Target, the phage major tail tube protein from Megamonas hypermegale: MKKQKKRVIRLIDAAIYEENELLGVANVEVGEISYLTDEVSGFGVGGSIDLPTTGQFDSVEITINWPAICEPAIKLAKPKFFDIQIRGALQVIGLDEVMDPDGIVISYRGMPKKFAPGKFERASTMDASNTFEATYLKMEYNDNTLMEIDKLSRKALIDGDDSMAAVKNILEG

Starting design, a 65-residue minibinder: HHSAADDARDEAIEAILYLAFQAARGAGMPLEEIRRRLQRILRKIAPDADPRLQRIIEEIIEEDS

Computed backbone of the complex, before any changes:
Amino acid sequence: MKKQKKRVIRLIDAAIYEENELLGVANVEVGEISYLTDEVSGFGVGGSIDLPTTGQFDSVEITINWPAICEPAIKLAKPKFFDIQIRGALQVIGLDEVMDPDGIVISYRGMPKKFAPGKFERASTMDASNTFEATYLKMEYNDNTLMEIDKLSRKALIDGDDSMAAVKNILEG
Amino acid sequence: HHSAADDARDEAIEAILYLAFQAARGAGMPLEEIRRRLQRILRKIAPDADPRLQRIIEEIIEEDS
Repeated sequence: MKKQKKRVIRLIDAAIYEENELLGVANVEVGEISYLTDEVSGFGVGGSIDLPTTGQFDSVEITINWPAICEPAIKLAKPKFFDIQIRGALQVIGLDEVMDPDGIVISYRGMPKKFAPGKFERASTMDASNTFEATYLKMEYNDNTLMEIDKLSRKALIDGDDSMAAVKNILEG
Repeated sequence: HHSAADDARDEAIEAILYLAFQAARGAGMPLEEIRRRLQRILRKIAPDADPRLQRIIEEIIEEDS
């Protein structure tokens, strides 16, 4: 029996930018890419295995976790597309520098899908968060593009190549 | 030896590889090509990678089968 392991890219104390304007520092989670899969047809419960449908993305989630409710959290809750850049390091220790050229840069375009203004917990601060559905995501490490995923154009570049071009050829043939 | 920071870094690396795997698989890339590209990504983000990180790629691929 296969156990699902949830893998999330976590960036601690990442700098959040909108169009080159620093909004603040927050923790960021980039979740799994979900794909639309063929479902078992008909009624009743078929024990089918879900397989991703090539070239169709269901969900690319990005969550910004602010240390408290703040003006950027409220701004990013508006129902519009945002172009956001996140700058962080793979190591969690950023003593005081947020602009490290040896770090991870995530650029995405997405629509807010959830805003959590905060929760009260014993002995903790109120956390605020913005969750986005991303239609475009690009991840860079030290100026090397690791991946670039564009839901609208149905392109996925992994280590510099356009994987979606191969899919289009198969569909045409 | 590893520290808490090293463990967090390794988790982030694994998550990056997994995200790339999902994107490549969803794009219909063959598994051998996916393996090769994940190995290249790993070399870029962790050029002195612990051999255990190399095994992460195989674990990700095995979960798909």

The target site is a largely hydrophobic surface of strands, including I9, I33, L146, M147, I149 and I158, with loops carrying the charged K5, R7, D159 and D161. The binder lays its first helix across the strands, while its second presents basic side chains to the aspartates.

All structures and outcomes here come from computer prediction, not from laboratory measurement. Each design is made from and compared with the incumbent, the best design so far.

## Design 1

What does A to G at position 27 do?

Result: Predicted affinity is far lower. This first-helix alanine only brushes target T54, G55 and A156, yet the variant has no reliable pose. Glycine's flexibility may destabilize the helix.

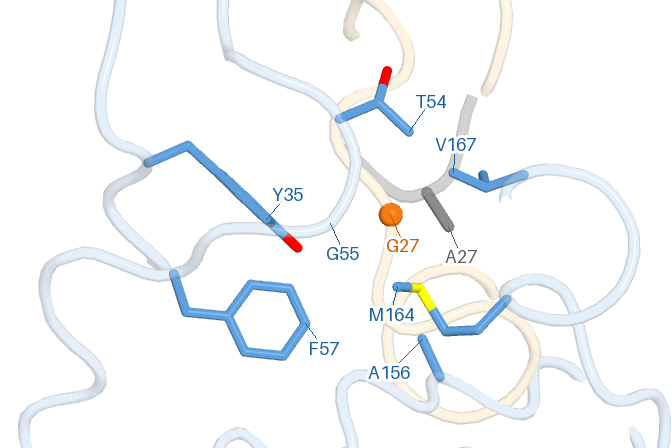
A to G at position 27, overlaid on the earlier pose, with the old side chain gray, the new orange, and target residues including T54, G55 and A156 blue. Dashes in these pictures mark polar contacts in a single prediction; a bond that most other predictions lack is treated as absent in the text.

## Design 2

How does A to K at position 20 fare?

Result: It comes out far behind in the prediction, with no dependable placement. The first-helix alanine rests against target I158, where a long, charged lysine probably cannot fit.

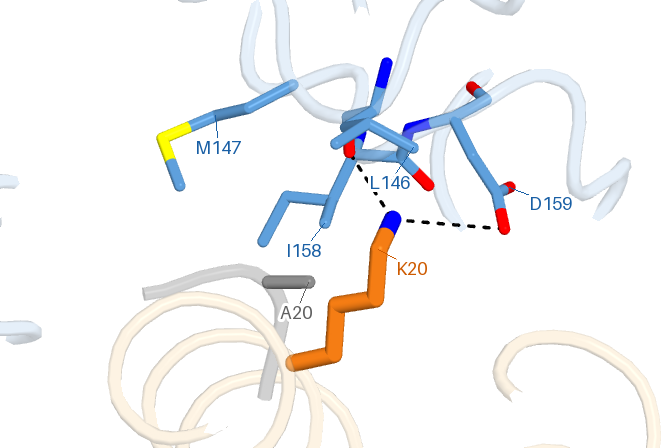
A to K at position 20, with target L146, M147 and I158.

## Design 3

What about M to Y at position 29?

Result: Predicted affinity is higher, making this the incumbent. The loop methionine only grazes target S163, whereas tyrosine hydrogen-bonds to the backbone of target A156. That bond may help, though the pose also shifts.

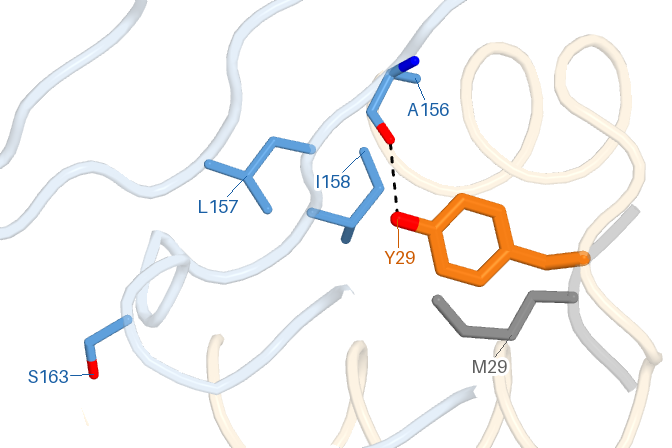
M to Y at position 29, with target A156, L157 and S163.

## Design 4

What follows from E to M at position 33?

Result: The design falls behind in the prediction. The second-helix glutamate only skims target N169, and methionine finds no lasting partner. The binder shifts, losing first-helix packing against target R7 and I33, so the cost may be indirect.

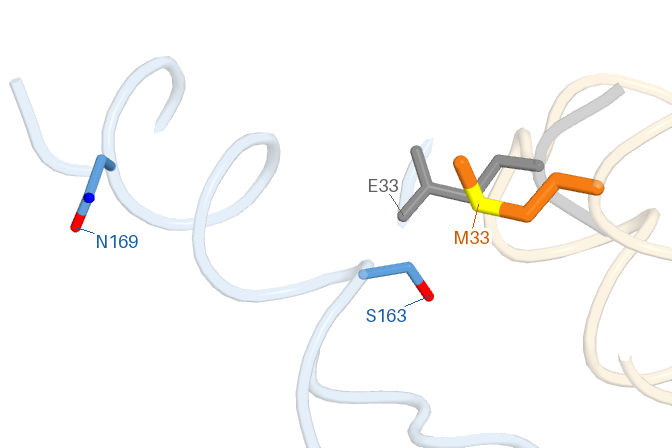
E to M at position 33, with target S163 and N169.

## Design 5

How does A to I at position 15 compare?

Result: Predicted affinity is much lower. This first-helix alanine nestles against target R7, V8 and I9. Isoleucine is probably too bulky there, though no trustworthy pose is available to show it.

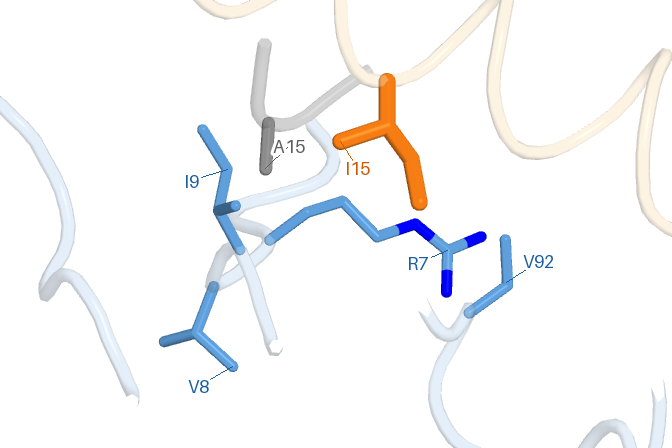
A to I at position 15, with target R7, V8 and I9.

## Design 6

What happens with A to V at position 23?

Result: It comes out ahead in the prediction and is carried forward. From the first helix, alanine reaches target I149, while valine also meets I33, M147 and I158, apparently filling a hydrophobic hollow. Binder Y29 gains contact with target L157, although binder A15 and I16 lose some packing.

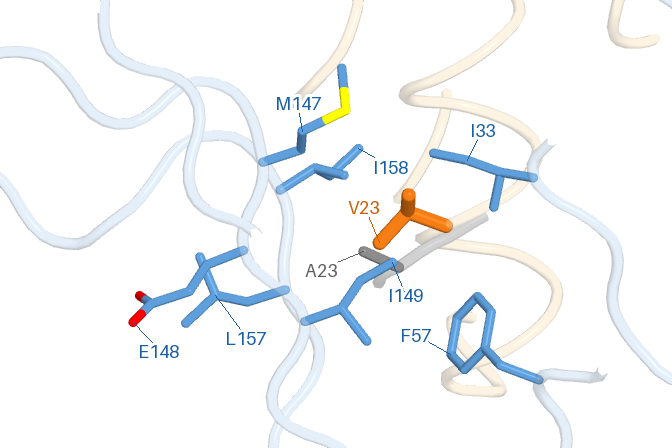
A to V at position 23, with target I33, M147, I149 and I158.

## Design 7

What comes of combining A to Q at position 8, A to I at position 12 and I to L at position 45?

Result: Predicted affinity is higher, and all three mutations join the incumbent. In the first helix, position 8 trades packing against target I93 for a light touch on V92, while position 12 goes from grazing target L90 to resting against it. Second-helix position 45 keeps target Y141 and exchanges L146 for L90. Covering that leucine may explain the gain, but no mutation can be credited individually.

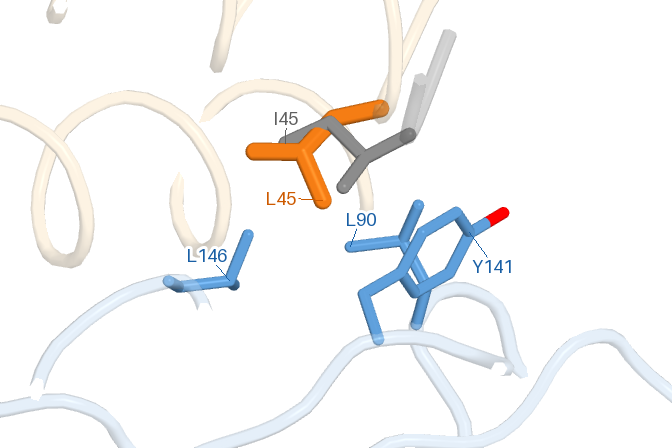
I to L at position 45, with target L90, Y141 and L146.

## Design 8

How do L to V at position 19, V to A at position 23 and Y to M at position 29 fare together?

Result: They come out behind in the prediction. First-helix position 19 loses target V30, position 23 retains only target I149, and position 29 moves from target L157 to I158. Undoing two earlier gains could explain this, so the effect of valine at 19 remains unclear.

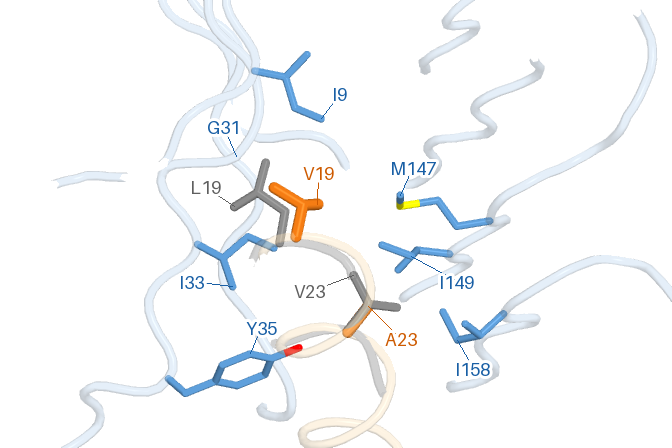
L to V at position 19 and V to A at position 23, with target I9, I33, M147 and I149.

## Design 9

What does L to M at position 19 do?

Result: Predicted affinity is about the same, and the incumbent stays. Both side chains contact target I9, V30, I33 and M147, suggesting that either suits this hydrophobic patch. Binder E63 loses its salt bridge to target K5.

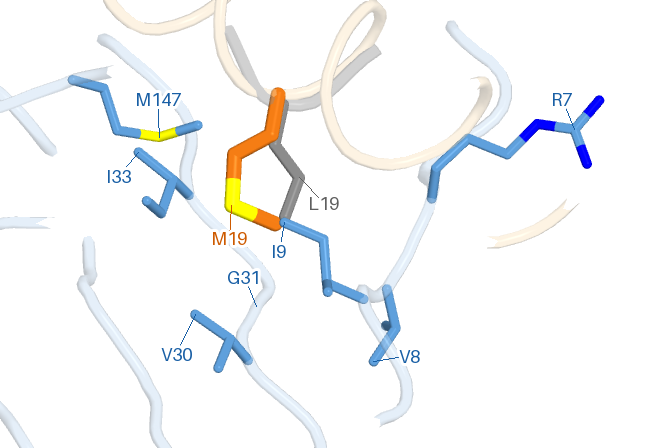
L to M at position 19, with target I9, V30, I33 and M147.

## Design 10

What about A to H at position 5, L to I at position 19 and L to W at position 45?

Result: The prediction puts this design far behind. In the incumbent, first-helix A5 hydrogen-bonds through its backbone to target Q91, and both leucines lie against hydrophobic target residues. Added bulk or altered branching may disrupt that fit, but without a reliable pose the cause is unresolved.

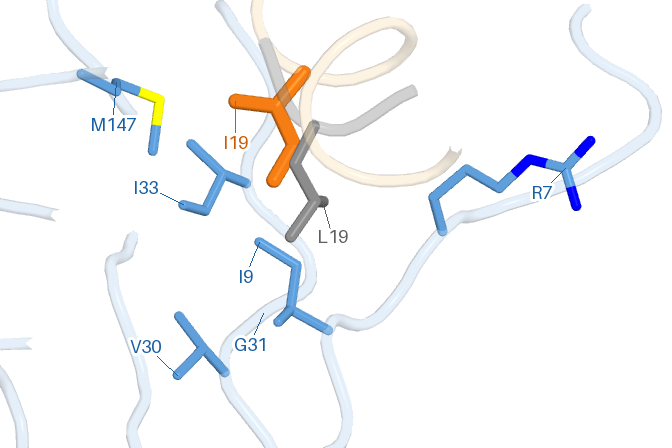
L to I at position 19, with target I9, V30, I33 and M147.

## Design 11

How does R to V at position 40 compare?

Result: Predicted affinity is lower. The second-helix arginine lies against target D159 and forms a salt bridge with it. Valine keeps the contact but not the charge pairing, a likely cause, and binder V23 also loses some packing.

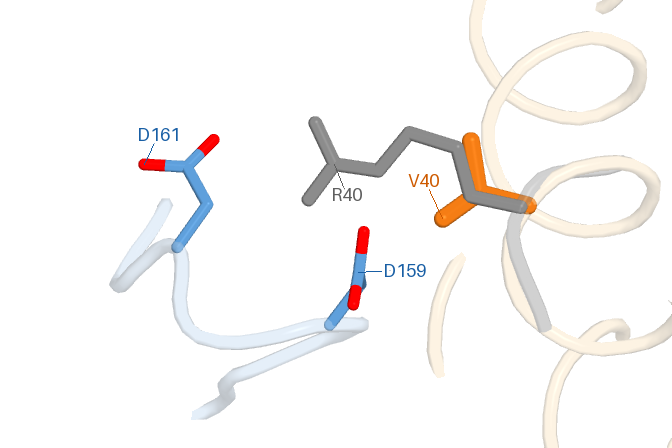
R to V at position 40, with target D159 and D161.

## Design 12

What happens with A to P at position 27?

Result: It finishes far behind in the prediction. The incumbent's alanine sits against target A156, while proline holds no steady contact. The pose shifts, and binder L19 loses target I9 and V30. Proline, like glycine, is a poor helix former, which could explain both outcomes here.

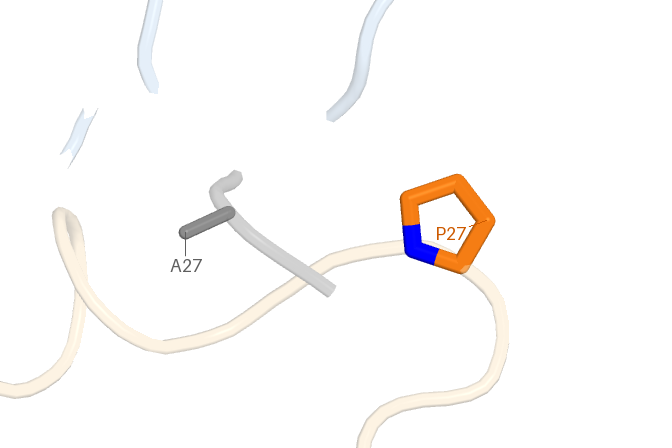
A to P at position 27, with the old binder overlaid on the new pose.

## Design 13

What follows from A to V at position 15?

Result: Predicted affinity is far lower. Alanine contacts target I9, and valine adds R7 and V8. However, the pose shifts, separating binder R9 from target L90 and Q91, and binder L19 from target V30. As with isoleucine, extra bulk seems to unseat the helix.

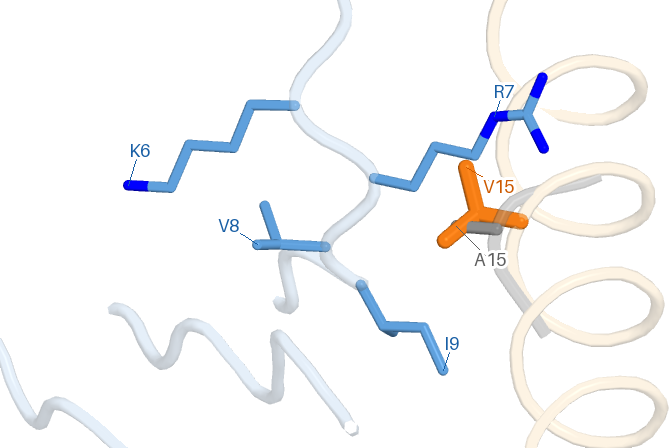
A to V at position 15, with target R7, V8 and I9.

## Design 14

How does R to I at position 40 fare?

Result: It trails the incumbent in the prediction. Isoleucine scarcely reaches target D159 and cannot replace arginine's salt bridge. Together with the valine result, this suggests that positive charge matters here.

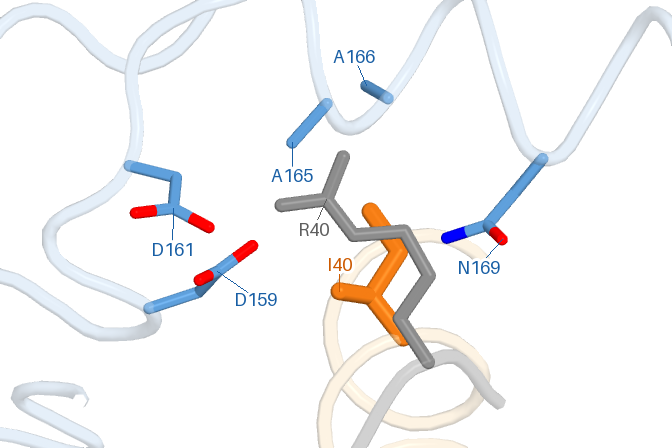
R to I at position 40, with target D159 and D161.

## Design 15

What comes of D to Q at position 6, A to G at position 15 and L to M at position 19?

Result: The prediction is roughly level, so the incumbent remains. First-helix position 6 loses its hydrogen bond to target Q91, and glycine only brushes target I9, where alanine sits snugly. Methionine keeps leucine's partners and adds target L137. Gains and losses may cancel.

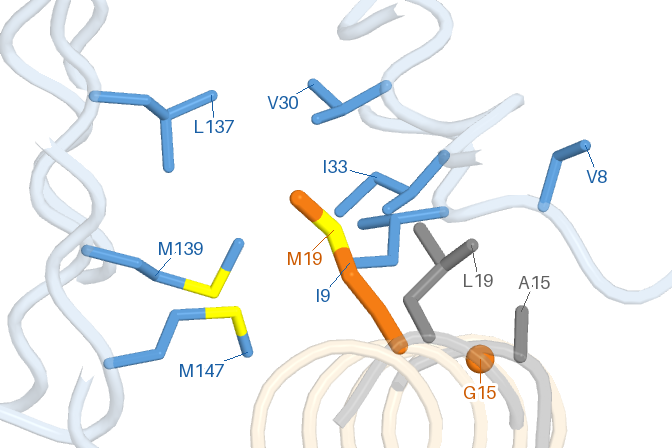
L to M at position 19 and A to G at position 15, with target V8, I9, L137 and M147.

## Design 16

What about I to Y at position 13, Q to M at position 22 and R to H at position 37?

Result: Predicted affinity is much lower. In the first helix, position 13 still just grazes target L90, and position 22 keeps target Y35 while adding I33. In the second, histidine hydrogen-bonds to target D159 but lacks arginine's bonds to the backbone of I158 and D159. That loss is a plausible cause, though it is not isolated.

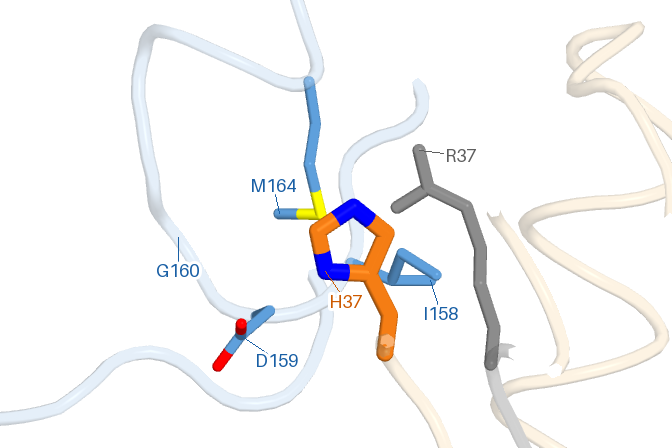
R to H at position 37, with target I158 and D159.

## Design 17

How do I to E at position 13, E to D at position 14 and R to F at position 37 fare together?

Result: They land far behind in the prediction, without a credible pose. Binder I13 and E14 hardly engage the target in the incumbent. Suspicion therefore falls on phenylalanine, whose ring cannot make arginine's hydrogen bonds, although the other mutations may contribute.

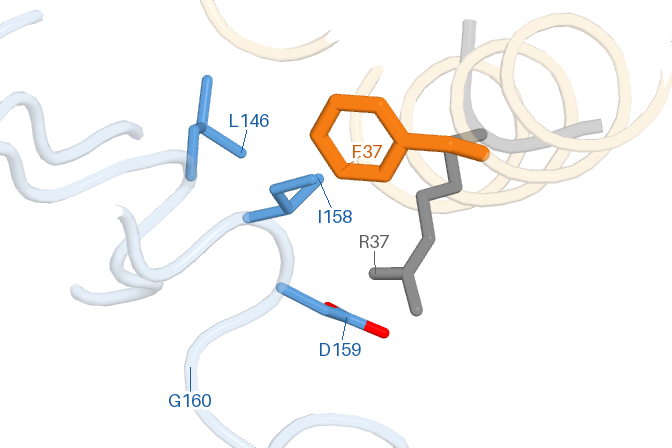
R to F at position 37, with target L146, I158 and D159.

## What does this target want from a binder?

Design 7 is the best overall, with a confidently modelled interface and far higher predicted affinity than the start. It carries Q8, I12, V23, Y29 and L45.

Final sequence: HHSAADDQRDEIIEAILYLAFQVARGAGYPLEEIRRRLQRILRKLAPDADPRLQRIIEEIIEEDS

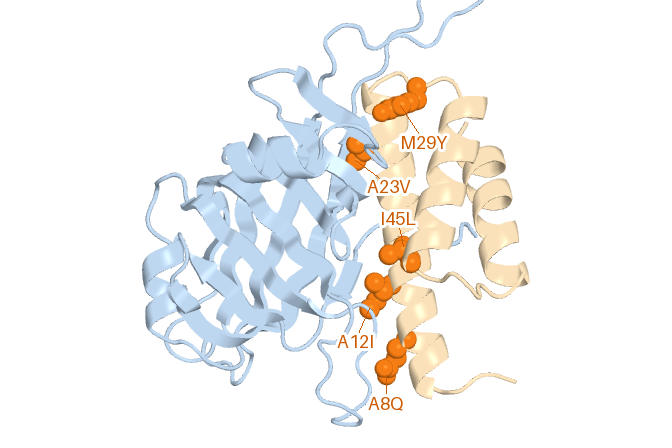
The final complex, with the target pale blue, the binder pale orange, and side chains that differ from the start as orange spheres.

The predictions favor a hydrophobic first-helix face, with leucine or methionine at position 19 and valine at 23 covering the target patch around I33 and M147. Binder I16 and I41 extend the packing to target L146. Binder I12 and L45 cover target L90, although their benefit is seen only jointly with binder Q8. In the loop, tyrosine is preferred to methionine at 29, beside target L157.

On the second helix, the predictions favor basic side chains around target D159: binder R40 and K44 for salt bridges, and probably R37 for hydrogen bonds to the target backbone.

They also favor keeping alanine at 15, 20 and 27. The mutations to avoid are valine or isoleucine at 15 or 40, lysine at 20, and glycine or proline at 27.